The target was a septum formation initiator family protein from Corynebacterium.

Target sequence: MHTPPTDEQLAIVAEQLGRTPRGVLAIAYTTPDNQPAVVKTAPKLGDGTPFPTLYYLTDPRLTAEASRLEVAQVMKWMEARLNADSDEGEDLRADYLAAHEHFLAERNAIEDLGTDFSGGGMPERVKCLHVLIAYALAEGPDRVRFGTEAVALAAEHGDLRGTAIPADWPTLDDLGITLAEAGEGLA

Starting minibinder sequence: MYKDLTKEEQKLFKEFVKNQGAGHYMDKIIDFLEENGLKSPKTVAKFIKLYEYYLKYDDDEVFN

In silico complex, binder last:
């Protein structure tokens, strides 16, 4: 459930980001240890500036792990699977396209920007795990497979299960992946 | 699209992509343009659109 932010939550988000947050419409995910961690943002700011992010990751534990996974080349591994000539590759492409279209629909329901760009590289590239993690945490583990995988990798590698990440999030075993195959030095 | 930027904007866009990971890039673009005296809704929109194409294509053909 996405809820309007309280003043206290906005103050926490400002401290998490080190700046006044832009365009916050709702808290889209609160951690098990009661920190706001994903905010839903307005597609256009009050002065007309476009801000098409939609879901924005704020918890520093999650942003640090997203960056570590990116440095470990997890996105390259995901893109290779996305492009594979295999049943898995076909399923990933279908999932990623559906996630892209749903993202556009959600953002357009707030305000139509007239752009086909969603986020994170969807539907053809994997370019930002921060966006994909935020999207998966905001909407649940069935929305965007690569986001679900990135959250599970962060839970295992970053030891974040039950703190920043829901205790009942799919495990790497549930998803059929491992730290070792996903990124350099993660195991 | 890159060629539609002014020479100053072109230089700044190259500087921006050279030194940034993609995380929080919309805040980073707005802050960067403000720090360089170029922030406006129009300039921000141009940088966001071009950065999104840069993420999609990865190569120097974005720049020509």
């Amino acid at each position: 459930m996405h809820t309007p932010p309280t003043d206290e939550q906005l103050a926490i988000v400002a401290e998490q980001l080190g700046r006044t947050p832009r365009g916050v419409l709702a808290i889209a995910y609160t951690t098990p240890d009661n920190q706001p961690a994903v905010v839903k943002t307005a597609p256009k700011l009050g002065d007309g500036t476009p801000f098409p992010t939609l879901y924005y990751l704020t918890d520093p534990r999650l942003t640090a792990e997203a960056s570590r996974l990116e440095v470990a080349q997890v996105m390259k591994w995901m893109e290779a699977r996305l492009n594979a000539d295999s049943d898995e590759g076909e399923d990933l492409r279908a999932d990623y396209l559906a996630a892209h279209e749903h993202f556009l629909a959600e953002r357009n329901a707030i305000e139509d920007l007239g752009t086909d760009f969603s986020g994170g590289g969807m539907p053809e590239r994997v370019k930002c795990l921060h966006v994909l993690i935020a999207y998966a945490l905001a909407e649940g583990p069935d929305r965007v497979r690569f986001g679900t995988e990135a959250v599970a990798l962060a839970a295992e590698h970053g030891d974040l299960r039950g703190t920043a990440i829901p205790a009942d999030w799919p495990t790497l075993d549930d998803l059929g992946i491992t730290l070792a195959e996903a990124g350099e030095g993660l195991a | 699209m890159y060629k539609d930027l002014t020479k100053e904007e072109q230089k700044l866009f190259k500087e921006f992509v050279k030194n940034q990971g993609a995380g929080h890039y919309m805040d980073k673009i707005i802050d960067f343009l403000e720090e360089n005296g170029l922030k406006s809704p129009k300039t921000v929109a141009k940088f966001i659109k071009l950065y999104e194409y840069y993420l999609k294509y990865d190569d120097d053909e974005v720049f020509n």

All structures and binding effects described here were predicted by computation, not measured.

The first design introduced D27Q+P41A into the starting binder, the initial template. D27, in helix 2, formed salt bridges with target R19 and R22, lay against F51 and hydrogen-bonded to Y56. Binder P41, in helix 3, rested on target G48 and T49. As a result of D27Q+P41A, predicted affinity decreased sharply. No reliable binding mode emerged. Lost charge pairing may have contributed, but the two effects could not be separated.

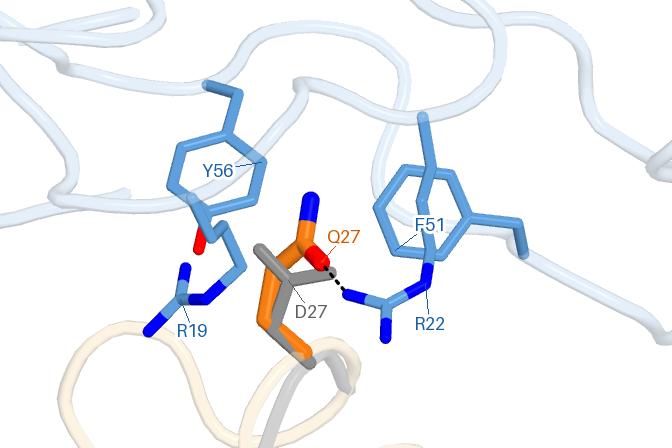
D27Q, with the old side chain in gray, the new one in orange and target R19, R22, F51 and Y56 in blue. Here and below, any dashes link polar atoms that lie close in one sampled model; a bond that most other predictions lack is treated as absent in the text.

P41R changed only the proline resting on target G48 and T49. With P41R, the binder was predicted to hold the target far less firmly. The complex could not be modelled with confidence. A long, charged side chain probably fitted this target loop less well than the compact, rigid ring.

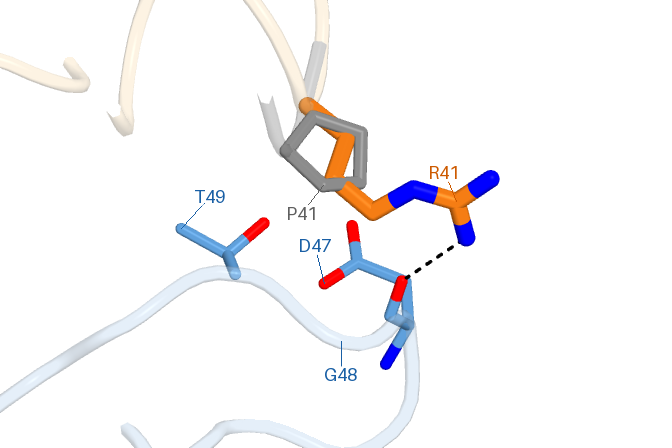
P41R beside target D47, G48 and T49.

E52R reversed the charge of a helix 3 residue that contacted target F117. Given E52R, the design was expected to fall short of the template in binding. R52 still contacted F117, so the contacts did not explain the decline, although positive charge may be unfavorable here.

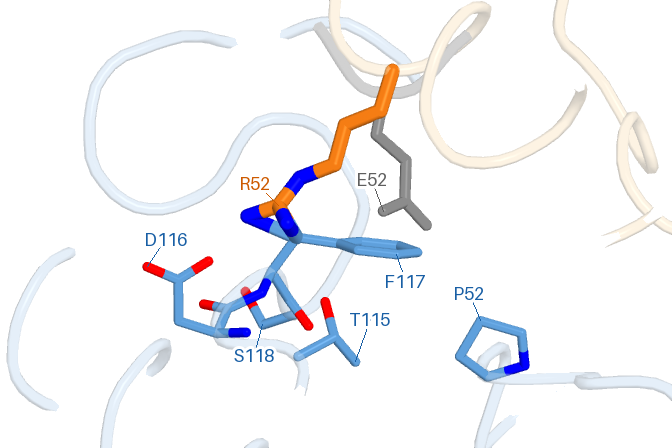
E52R near target D116, F117 and S118.

In I30W+K56R, the original helix 2 isoleucine lay against target R22, T49 and F51. The helix 3 lysine formed a salt bridge with target E124 and, through its backbone, a hydrogen bond to R125. As a result of these substitutions, computed affinity decreased. W30 exchanged target F51 for L45, while R56 kept the hydrogen bond but lost the salt bridge. Binder R56 and Y53 both gained contact with target F117, apparently without offsetting the losses.

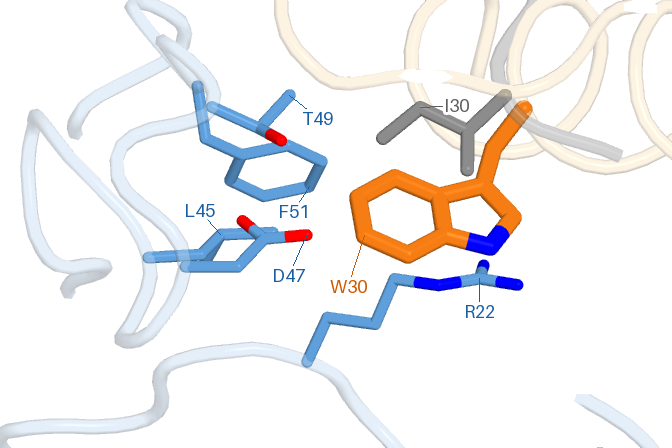
I30W among target R22, L45, T49 and F51.

L55I altered a helix 3 residue in contact with target K127. With L55I, the modelled binder held the target about as firmly, and the template was unchanged. I55 preserved the contact, suggesting that either aliphatic shape could be accommodated.

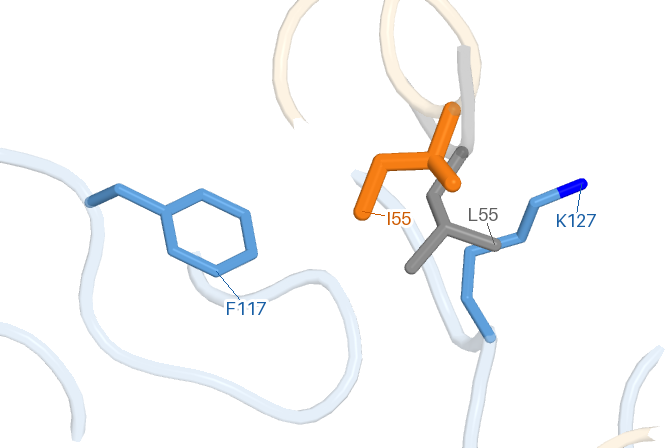
L55I with target F117 and K127.

M26S shortened a helix 2 side chain that lay against target F51 and P52. Given M26S, the design was expected to surpass the template in binding, and it became the new template. S26 retained only the F51 contact, and binder P41 shifted from target G48 to D47. The smaller residue may have let the binder settle more comfortably against this loop.

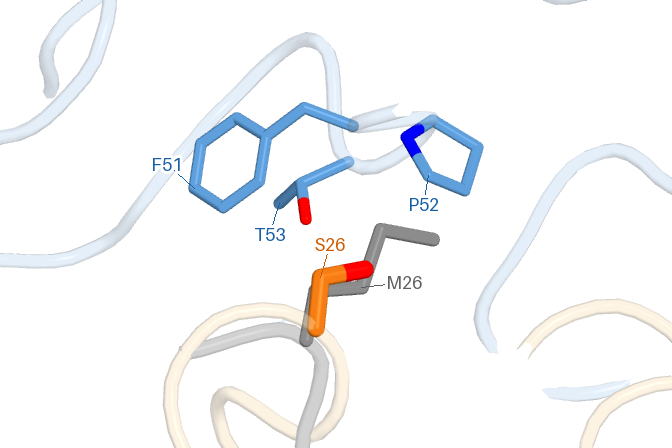
M26S beside target F51, P52 and T53.

Y25L+E52K replaced a helix 2 tyrosine that grazed target P52 and the glutamate next to target F117. As a result, predicted affinity decreased. L25 made no persistent contact, while K52 stayed on F117 and hydrogen-bonded to the backbone of target S118. Binder H24 gained contacts with target T53, H130 and V131, but binder K56 lost its backbone hydrogen bond to target R125. As with E52R, positive charge may have been unfavorable, though Y25L could also have contributed.

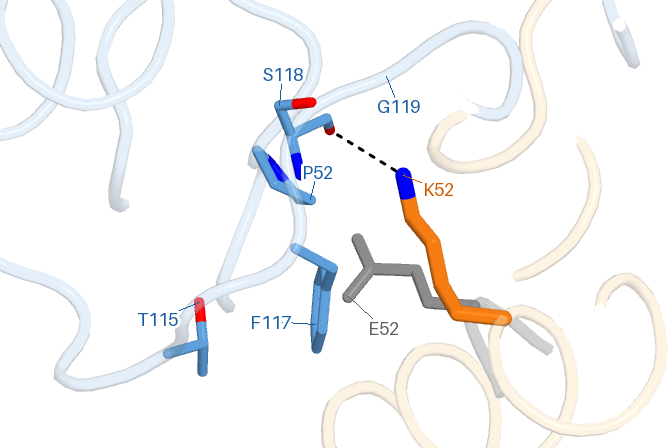
E52K near target P52, F117 and S118.

A22W+H24W enlarged two binder loop residues. A22 contacted target C128, while H24 lay against target Y56 and hydrogen-bonded to the L57 backbone. With both tryptophans, the binder was predicted to hold the target much less firmly. W22 made only glancing contacts. W24 spread across target L17, V39, T41, F51, T53 and Y56 without the backbone bond. Binder S26 gained a hydrogen bond to target T53, and binder E34 a salt bridge with target R22, but binder D27 and P41 lost target Y56 and D47, respectively. The added bulk probably displaced well-fitted interactions.

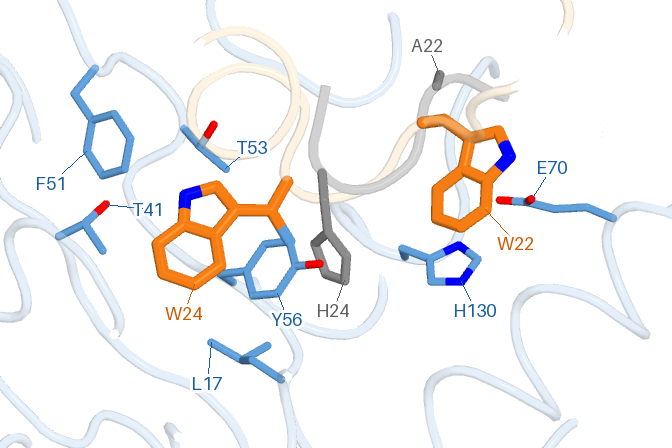
H24W and A22W with target L17, T41, F51, T53, Y56, E70 and H130.

G23A+Y53F changed a loop glycine that brushed target C128 and H130, and a helix 3 tyrosine with no stable target contact. Given this pair, the design was expected to bind better than the template, and both substitutions were carried forward. A23 rested against H130, whereas F53 remained unengaged. The added methyl group may have filled a small space or stiffened the loop, but its effect was not isolated.

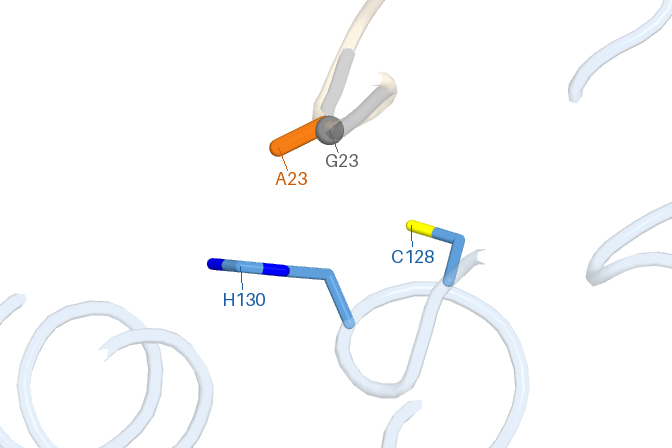
G23A beside target C128 and H130.

D27W+P41S replaced the aspartate engaging target R22, F51 and Y56 and the proline now resting on target D47. As a result, computed affinity fell steeply. No dependable bound arrangement was found. Tryptophan could not replace the acid's charge pairing, and losing the proline may have added to the cost.

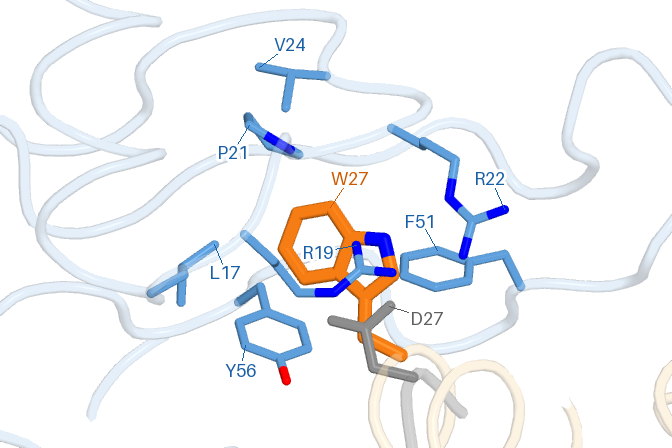
D27W among target R19, R22, F51 and Y56.

A23G+I30E removed the methyl group contacting target H130 and put an acid where isoleucine met target R22, T49 and F51. With these substitutions, the binder was predicted to hold the target far less firmly. Its position on the target was uncertain. Beyond any cost of restoring glycine, a carboxylate was probably a poor partner for the F51 ring.

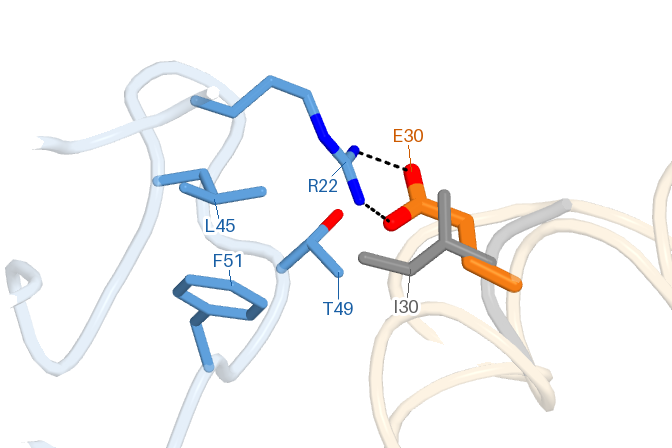
I30E with target R22, L45, T49 and F51.

I30V+D31N trimmed the same isoleucine and neutralized its helix 2 neighbor, which formed salt bridges with target R19 and R22. Given I30V+D31N, the design was expected to bind less well than the template. V30 contacted only R22, and N31 offered that arginine a hydrogen bond in place of the salt bridges. Binder Y25, S26 and E34 gained interactions with target P52, T53 and R22, respectively, but these seemingly did not make up for the reduced packing and charge pairing.

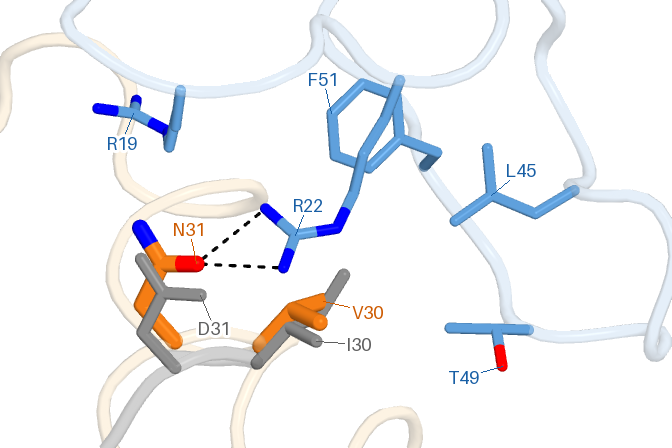
I30V and D31N near target R19, R22, T49 and F51.

K39Y+Y57N changed two binder loop residues. K39, paired with target D47 in the starting complex, had no lasting contact in the template, and Y57 only skimmed target R125. As a result of K39Y+Y57N, predicted affinity increased, and this design became the template. Y39 hydrogen-bonded to target D47 and T49, while N57 made no stable contact. Binder E34 gained a salt bridge with target R22, and binder P41 and K56 reached target T49 and F117, respectively. Y39 plausibly secured the target loop, although an indirect contribution from Y57N could not be excluded.

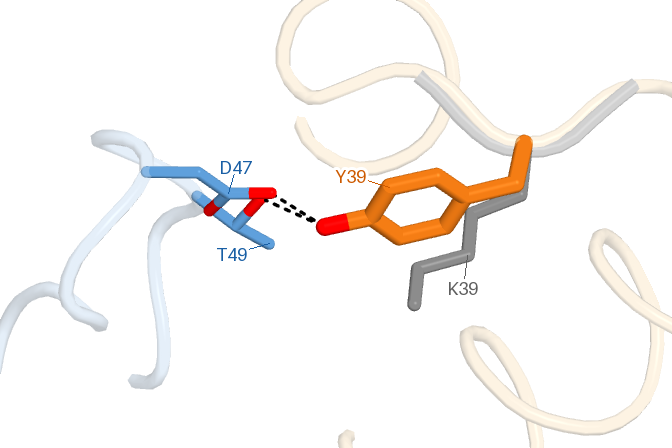
K39Y beside target D47 and T49.

P41Q+L55D replaced the proline lying on target D47 and T49 and the leucine whose backbone hydrogen-bonded to target K127. With this pair, the modelled binder held the target much less firmly. Q41 instead contacted target G48 and hydrogen-bonded to its backbone, while D55 touched K127 without the former bond. Binder K56 lost packing against target G121 and E124 and its hydrogen bond to the M122 backbone. The result matched the other proline replacements, but disruption around K56 may also have mattered.

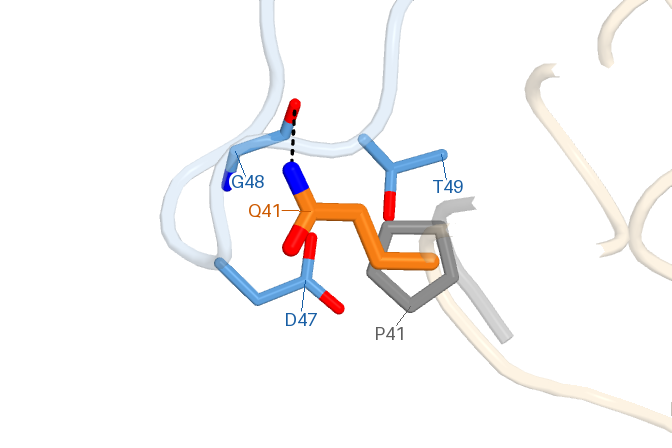
P41Q with target D47, G48 and T49.

A23E+D27E changed the alanine on target H130 and lengthened the acid engaging target R19, R22, F51 and Y56. Given A23E+D27E, the design was expected to roughly equal the template in binding, and it was not adopted. E27 preserved the salt bridges and the Y56 hydrogen bond, suggesting that charge mattered more than length. E23 still contacted H130 but approached the like-charged target E70, and binder K56 lost packing against target E124. Opposing effects may have cancelled.

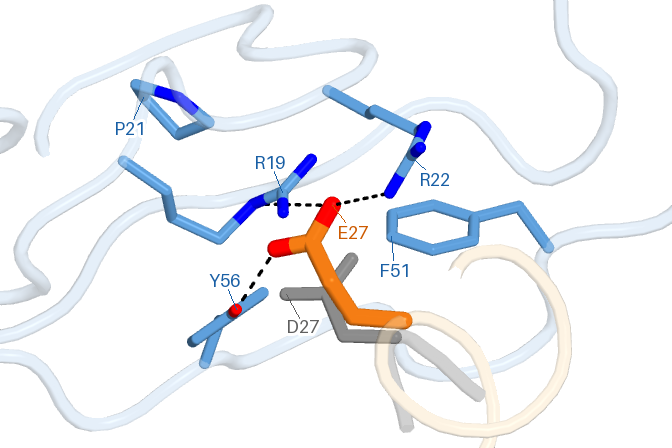
D27E among target R19, R22, F51 and Y56.

The best design carried G23A+M26S+K39Y+Y53F+Y57N. It had a confidently modelled interface and was predicted to bind far better than the starting binder.

Final sequence: MYKDLTKEEQKLFKEFVKNQGAAHYSDKIIDFLEENGLYSPKTVAKFIKLYEFYLKNDDDEVFN

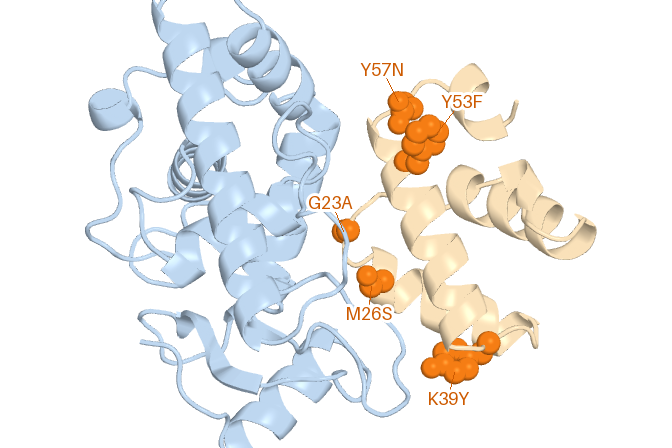
The final complex, with the target in pale blue, the binder in pale orange and side chains that differ from the start as orange spheres.

Overall, the predictions favored acids at binder positions 27, 31 and 34 facing target R19 and R22, with isoleucine at 30 and a small serine at 26 against target F51. Along target D47 to P52, they favored proline at binder position 41 and probably a hydrogen-bonding tyrosine at 39, alongside the nonpolar V44, A45 and I48, which were never varied. The preferred binder loop had alanines at 22 and 23 against target C128 and H130, and histidine at 24 against target Y56 and L57. In helix 3, the models favored glutamate at 52 beside target F117, leucine or isoleucine at 55 beside target K127, and lysine at 56 engaging target E124 and R125. They disfavored replacing P41, placing positive charge at 52 or an acid at 55, removing the acid at 27 or 31, resizing or charging I30, and crowding 22 and 24 with tryptophans, although most of this evidence came from paired substitutions.